Mutating an antibody Fv against a PaaI family thioesterase

Target, a PaaI family thioesterase from Zhaonella formicivorans: MEFRGNGMCFGCGESNPIGLKLRFVSEGDLFYSKYTPKPEFQSYAGVVHGGIVSTLLDEVMANHLLSRGLIVVTAELSVRFIKPVPVNAELKVVSKVKESKGRLSQMEGWIEDGSGQVLARGTAKMMHVGRQQ

Starting heavy and light chains: VH: EVKLEESGGGLVQPGGSMKLSCVASGFTDDIYEANWVRQSPEKGLEWVAEIMNIGFLDVTYYAESVKGRFTISSDKSKRSVYLQMNNLRAEDTGIYFCSLQGLNFMYWGQGTLVTVSS VL: QAVVTQESALTTSPGETVTLTCRSSTGAITEDQGANWVQEKPDHLFTGLIGGTSNRAPGVPARFSGSLIGDKAALTITGAQTDDEAIYFCALWGPNYYVFGGGTKLTVL

Co-folded model of the target and the binder:
């Protein structure tokens, strides 16, 4: 099986017309994206769908490892929803590497609002399946 | 206690086929890497193939020398890993070990001998 | 494809500290190559010692440790014992394959 991007990734793909088009910043040990969710991604009025929250966390954690040249597959994602995530508000989606052990990286991530309040947390087990050339 | 037992080796003619099995007992992890590694006097230890189980997906890798001829597979319900070897060559002769991991190459079987000779 | 190089032989004495090294033809070894150290004793008895560069396998004595030193991966035996006499193999994950080194024969006199 080949693990090759085609630009259509829902999270960061430039060519996906309905994608989130996330872009990332690396600062020291932190890796993050600033993102303003569109109203089209809500569940209840004004609130981002939990699946989109999960996508934000999965994508930032996976791209953290990709930024280090690692091609990964998410084997496990766990999400805790703490507070409603509002549409039309700029969020900071953050990733940190907890531990790497062989070809398994354990990741943590969280979503902050403009005041730095944490709205959601995630952890993931990312399996290394290749290396970006 | 994790124990691995390889089986299925023997004598085979060049161009022939053979299937190796590895049965793991005492291993319960849902995410694992399993490898076949062979040893010969001429080449020492040589990695042959890997299957990485990620629950919903198996990812396989092959040494260049065996691509297209060998197929690694697993049956999680039988705690078994297999190596189907086709179009065997003299240079495939060796002792074949399976290795199962929580850390790469952590548990090893005792090996099964494969001899490819005309 | 990478070539992994190890010392062919090393000699130490009981109680001494000895370091075995592993070098890649492709350049400095990185953490994501996850250097593995495997011990072979007669007759073809293989035991995994270290994976992921520094992670000791369960049941492996604490005198075995793994690290990166300069461009190389290293296995250090602190306080070598006579039954540490064995062949030690290094293996590296490259992109899409593993490569074993030729092994280091460690003699403990």
């Amino acid at each position: 099986m080949e693990f090759r991007g085609n630009g259509m990734c829902f999270g960061c793909g430039e060519s996906n017309p309905i994608g989130l088009k996330l872009r990332f910043v690396s600062e020291g040990d932190l890796f993050y994206s600033k993102y303003t969710p569109k109203p089209e991604f809500q569940s209840y009025a004004g609130v981002v769908h939990g699946g989109i929250v999960s996508t934000l966390l999965d994508e930032v954690m996976a791209n953290h490892l990709l930024s280090r040249g690692l091609i990964v597959v998410t084997a496990e994602l766990s999400v805790r929803f703490i507070k409603p995530v509002p549409v039309n508000a700029e969020l900071k989606v953050v990733s940190k590497v907890k531990e790497s052990k062989g070809r398994l990286s354990q990741m943590e991530g969280w979503i902050e609002d403009g005041s730095g309040q944490v709205l959601a947390r995630g952890t993931a087990k990312m399996m290394h399946v290749g290396r970006q050339q | 206690e994790v124990k691995l037992e390889e089986s299925g080796g023997g004598l085979v003619q060049p161009g022939g086929s053979m299937k190796l099995s590895c049965v793991a007992s005492g291993f319960t992890d849902d995410i694992y890497e399993a490898n076949w590694v062979r040893q010969s006097p001429e080449k020492g230890l040589e990695w042959v193939a890997e299957i990485m189980n990620i629950g919903f997906l198996d990812v396989t890798y092959y040494a260049e020398s065996v691509k297209g001829r060998f197929t690694i597979s697993s049956d999680k319900s039988k705690r078994s890993v297999y190596l189907q070897m086709n179009n065997l060559r003299a240079e495939d002769t060796g002792i074949y070990f399976c290795s199962l991991q929580g850390l790469n190459f952590m548990y090893w079987g005792q090996g099964t001998l494969v001899t490819v000779s005309s | 494809q990478a070539v992994v190089t190890q010392e062919s032989a090393l000699t130490t004495s009981p109680g001494e500290t000895v370091t075995l090294t592993c070098r890649s033809s492709t350049g400095a070894i990185t953490e994501d190559q996850g250097a593995n150290w495997v011990q072979e004793k007669p007759d073809h008895l293989f035991t995994g010692l270290i994976g992921g560069t520094s992670n000791r396998a369960p049941g492996v004595p604490a005198r075995f440790s793994g690290s990166l030193i300069g461009d190389k991966a290293a296995l250090t035996i602190t306080g070598a014992q006579t039954d540490d006499e064995a062949i030690y193999f290094c293996a590296l994950w490259g992109p899409n394959y593993y490569v074993f080194g030729g092994g280091t024969k460690l003699t403990v006199l």

The site spans target strands carrying L70, V73 to A75 and M127 to R131, with neighboring loops carrying M1, F3 and R103. Numbering is sequential along each chain, rather than by an antibody scheme. All structures and binding outcomes here are computed predictions, not measurements.

Q: What does heavy E to I at position 33 do?

A: Predicted binding is stronger. In CDR-H1, E33 forms a salt bridge with target R103. Isoleucine gives that up but still packs against R103 and also reaches target M127. With heavy E50 available to pair with the arginine, nonpolar surface seems more useful here than a second acid. This mutant becomes the running best.

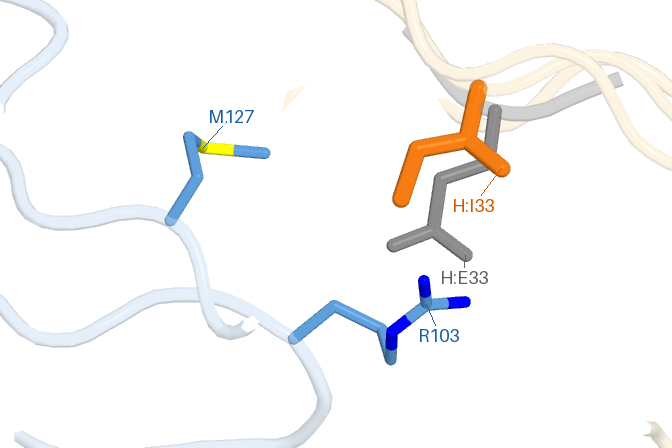
Heavy E to I at position 33 near target R103 and M127, with the old side chain gray, the new one orange and target residues blue. In every panel, a dashed line is a polar contact in that particular model; the discussion ignores those that don't recur across predictions.

Q: What about heavy L to F at position 57 with heavy Q to G at position 101?

A: The pair weakens predicted binding. F57, in CDR-H2, keeps leucine's contacts with target M1 and F3 and adds V73. Heavy position 101 makes no lasting contact either way, though glycine may loosen CDR-H3. Light-chain hydrogen bonds to target K101 and G102 disappear, but neither mutation can be singled out.

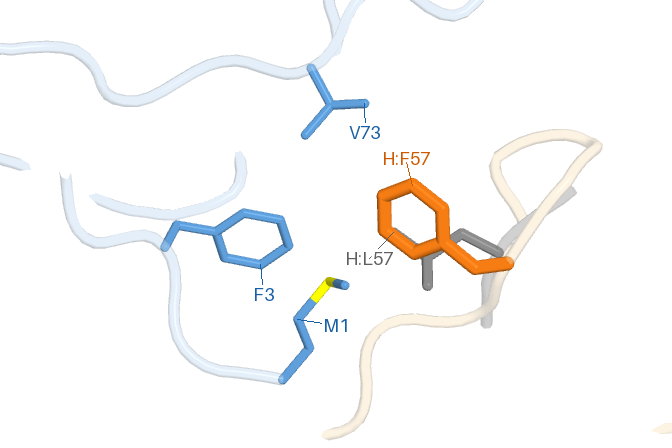
Heavy L to F at position 57, with target M1, F3 and V73.

Q: How does heavy F to W at position 56 fare alongside heavy N to D at position 104?

A: Predicted binding strengthens. F56, in CDR-H2, only grazes target V73 and T74. Tryptophan, larger and bearing a ring NH, rests on V73 and hydrogen-bonds to the T74 backbone. Heavy position 104 stays clear of the target, so W56 is the likelier cause, though it is not isolated. Both mutations enter the running best.

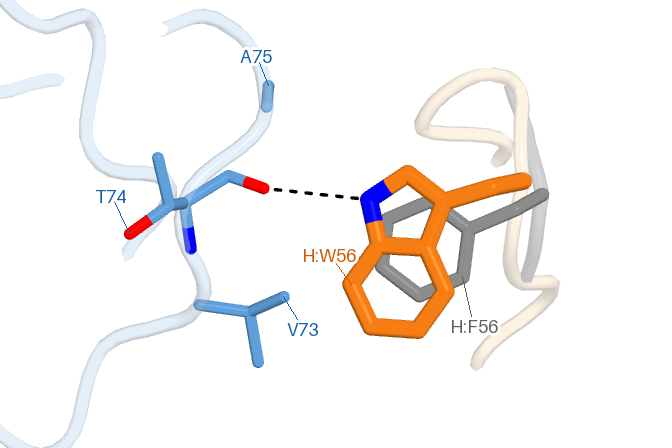
Heavy F to W at position 56, with target V73, T74 and A75.

Q: What follows from heavy E to Y at position 50 and light D to A at position 32?

A: Predicted binding is much weaker, and the model cannot place the antibody reliably. In the running best, E50 pairs with target R103, while D32 pairs with R131 and touches L70. Removing both acids probably leaves these arginines without charge partners.

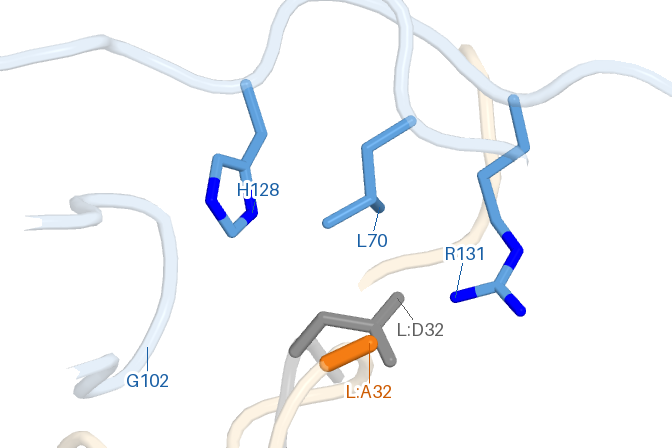
Light D to A at position 32, with target L70, G102, H128 and R131.

Q: And heavy L to I at position 103 with light N to S at position 96?

A: Predicted binding is essentially unchanged. The CDR-H3 isoleucine keeps leucine's contact with target L104 but loses M127, and serine drops asparagine's faint touch on target V129. These lost contacts appear to matter little. The running best stays.

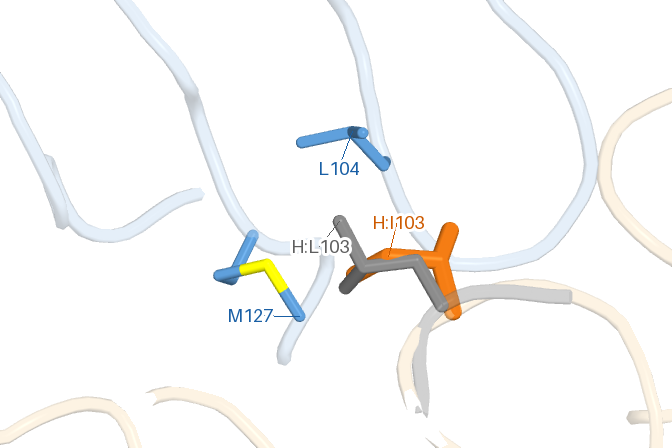
Heavy L to I at position 103, with target L104 and M127.

Q: What happens with heavy W to L at position 56 and light S to Q at position 54?

A: This mutant is predicted to bind much more weakly. Leucine retains neither the packing on target V73 nor the hydrogen bond to T74, and glutamine loses serine's hydrogen bond from CDR-L2 to target K101. Either loss could contribute.

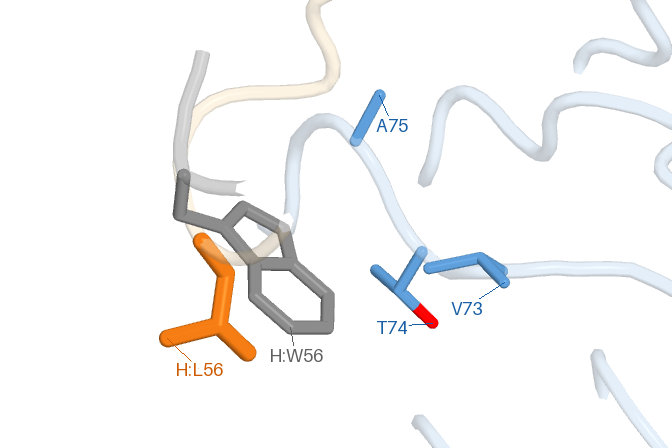
Heavy W to L at position 56, with target V73, T74 and A75.

Q: What do heavy I to K at position 54 and light Y to K at position 98 do?

A: Predicted binding becomes far weaker, with no dependable bound arrangement. I54 sits against target V73, A75 and M127, a nonpolar patch ill suited to a charge. Y98 brushes target R103, which could repel a lysine. Both explanations are plausible, and this mutant cannot separate them.

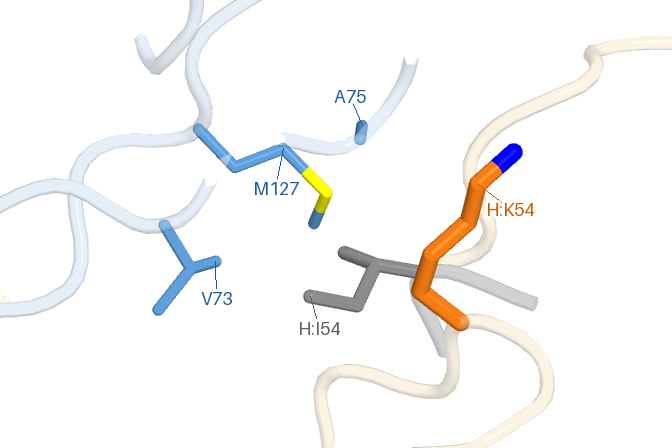
Heavy I to K at position 54, with target V73, A75 and M127.

Q: What about heavy M to I at position 52?

A: Predicted binding is weaker. M52, in CDR-H2, lies against target R103 and M127. Isoleucine keeps M127 but trades R103 for V129, and the light chain loses hydrogen bonds to target K101 and G102. The shorter, branched side chain may shift how the antibody sits.

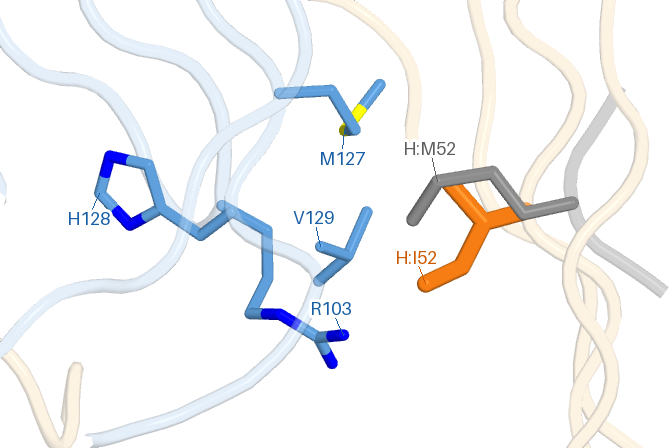
Heavy M to I at position 52, with target R103, M127, H128 and V129.

Q: How does heavy M to L at position 52 combine with heavy L to F at position 57?

A: Weaker predicted binding results. L52 holds target M127 but lets go of R103, while F57 again adds V73 to M1 and F3. Both mutants containing F57 fare worse despite that added contact, but each carries another mutation, so its own effect is uncertain.

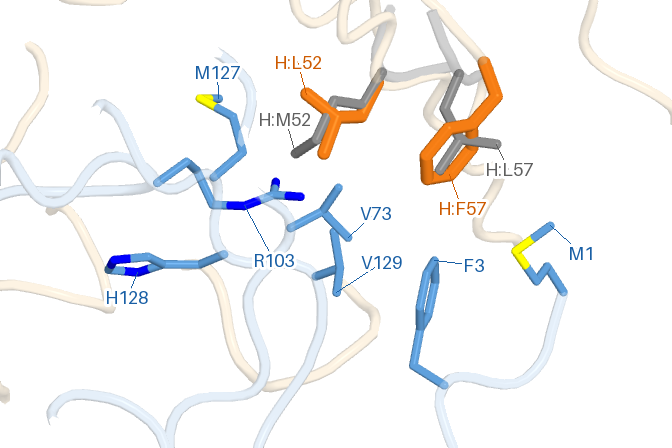
Heavy L to F at position 57 and M to L at position 52, with target M1, F3, V73, R103 and M127 to V129.

Q: What comes of heavy E to L at position 50 and heavy V to T at position 59?

A: Predicted binding is much weaker, and the complex is too uncertain to show contacts. Leucine cannot replace E50's salt bridge with target R103, and threonine puts a hydroxyl where V59 meets the ring of target F3. This second sharp drop on replacing E50 suggests the acid matters, though neither mutant isolates it.

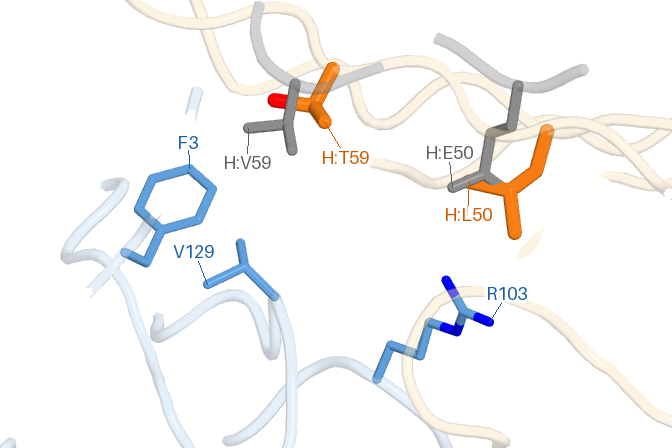
Heavy V to T at position 59 and E to L at position 50, with target F3, R103 and V129.

Q: And heavy M to W at position 52 with heavy W to Q at position 56?

A: The model predicts far weaker binding and settles on no trustworthy placement. Tryptophan may be too bulky for methionine's space by target R103 and M127, while glutamine lacks the broad ring that covers target V73.

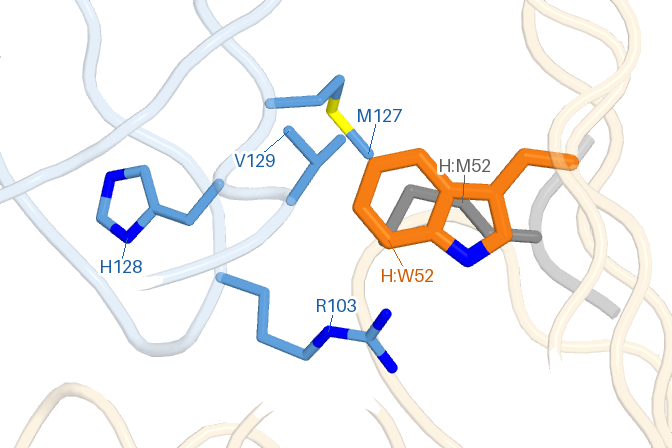
Heavy M to W at position 52, with target R103, M127, H128 and V129.

Q: What does heavy W to V at position 56 do?

A: It weakens predicted binding. Valine loses both the packing on target V73 and the hydrogen bond to T74. This single mutation suggests that being nonpolar is not enough here, and that tryptophan's reach or hydrogen bonding counts.

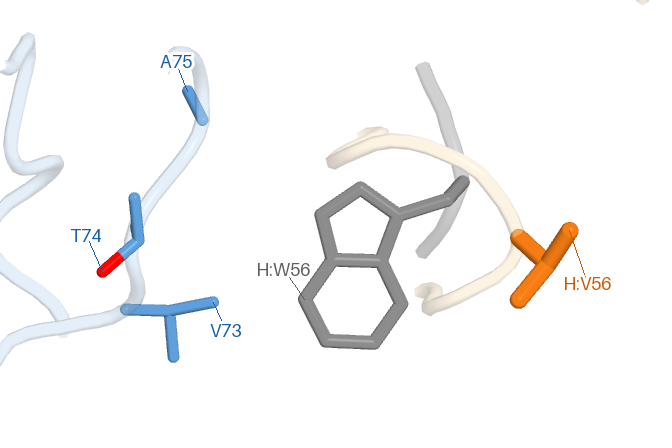
Heavy W to V at position 56, with target V73, T74 and A75.

Q: What about heavy M to I at position 52 with light P to K at position 95?

A: Together they give stronger predicted binding. I52 again trades target R103 for V129. In CDR-L3, P95 rests against target R131, whereas K95 forms a backbone-to-backbone hydrogen bond with it and packs against Q133. Light Q33 and W93 also gain contact with R131. Since I52 alone is unfavorable, K95 makes the difference in this pairing, perhaps because replacing proline frees the backbone. Both mutations join the running best.

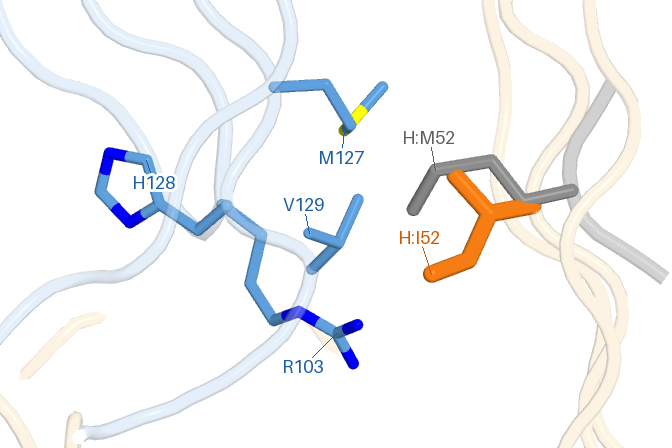
Heavy M to I at position 52, with target R103, M127, H128 and V129.

Q: How does light G to Y at position 34 fare?

A: Predicted binding is weaker. Glycine, in CDR-L1, makes no lasting contact, while tyrosine packs against target G102 and R103 and hydrogen-bonds to H128. These gains do not explain the result, though the loop may need glycine's flexibility.

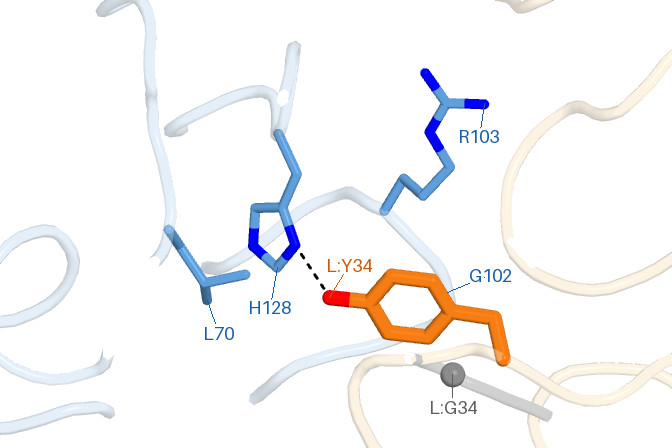
Light G to Y at position 34, with target L70, G102, R103 and H128.

The best design overall carries heavy I33, I52, W56 and D104 and light K95. Its predicted binding is much stronger than the starting design's, and its interface is modelled with confidence.

Final heavy and light chains: VH: EVKLEESGGGLVQPGGSMKLSCVASGFTDDIYIANWVRQSPEKGLEWVAEIINIGWLDVTYYAESVKGRFTISSDKSKRSVYLQMNNLRAEDTGIYFCSLQGLDFMYWGQGTLVTVSS VL: QAVVTQESALTTSPGETVTLTCRSSTGAITEDQGANWVQEKPDHLFTGLIGGTSNRAPGVPARFSGSLIGDKAALTITGAQTDDEAIYFCALWGKNYYVFGGGTKLTVL

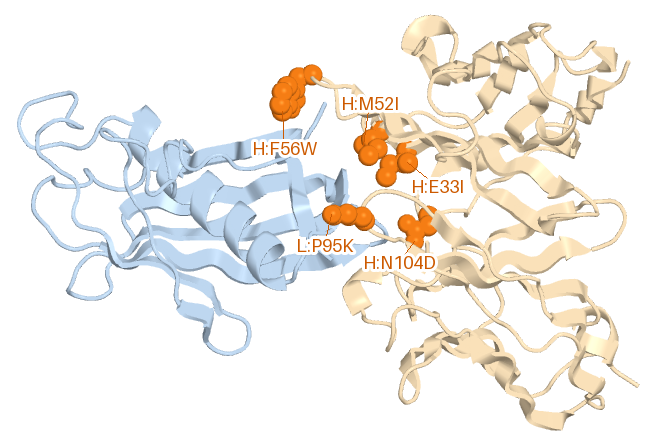
The whole final complex, with the target pale blue, the binder pale orange and side chains that differ from the start as orange spheres.

The predictions favor nonpolar side chains at heavy 33, 52 and 54 around target M127, and at heavy 57 and 59 against target F3. Heavy 56 does best with tryptophan, covering target V73 and bonding to the T74 backbone. Acids at heavy 50 and light 32 appear worth keeping opposite target R103 and R131. Light W93 spans target R103 and H128 to R131, light Y98 hydrogen-bonds to R103, and light K95 pairs with the R131 backbone, with heavy I52 favored only alongside it. The predictions argue against shrinking heavy W56 or putting tyrosine at light 34 and, less directly, against removing those acids, crowding heavy 52 or placing positive charge at heavy 54 or light 98.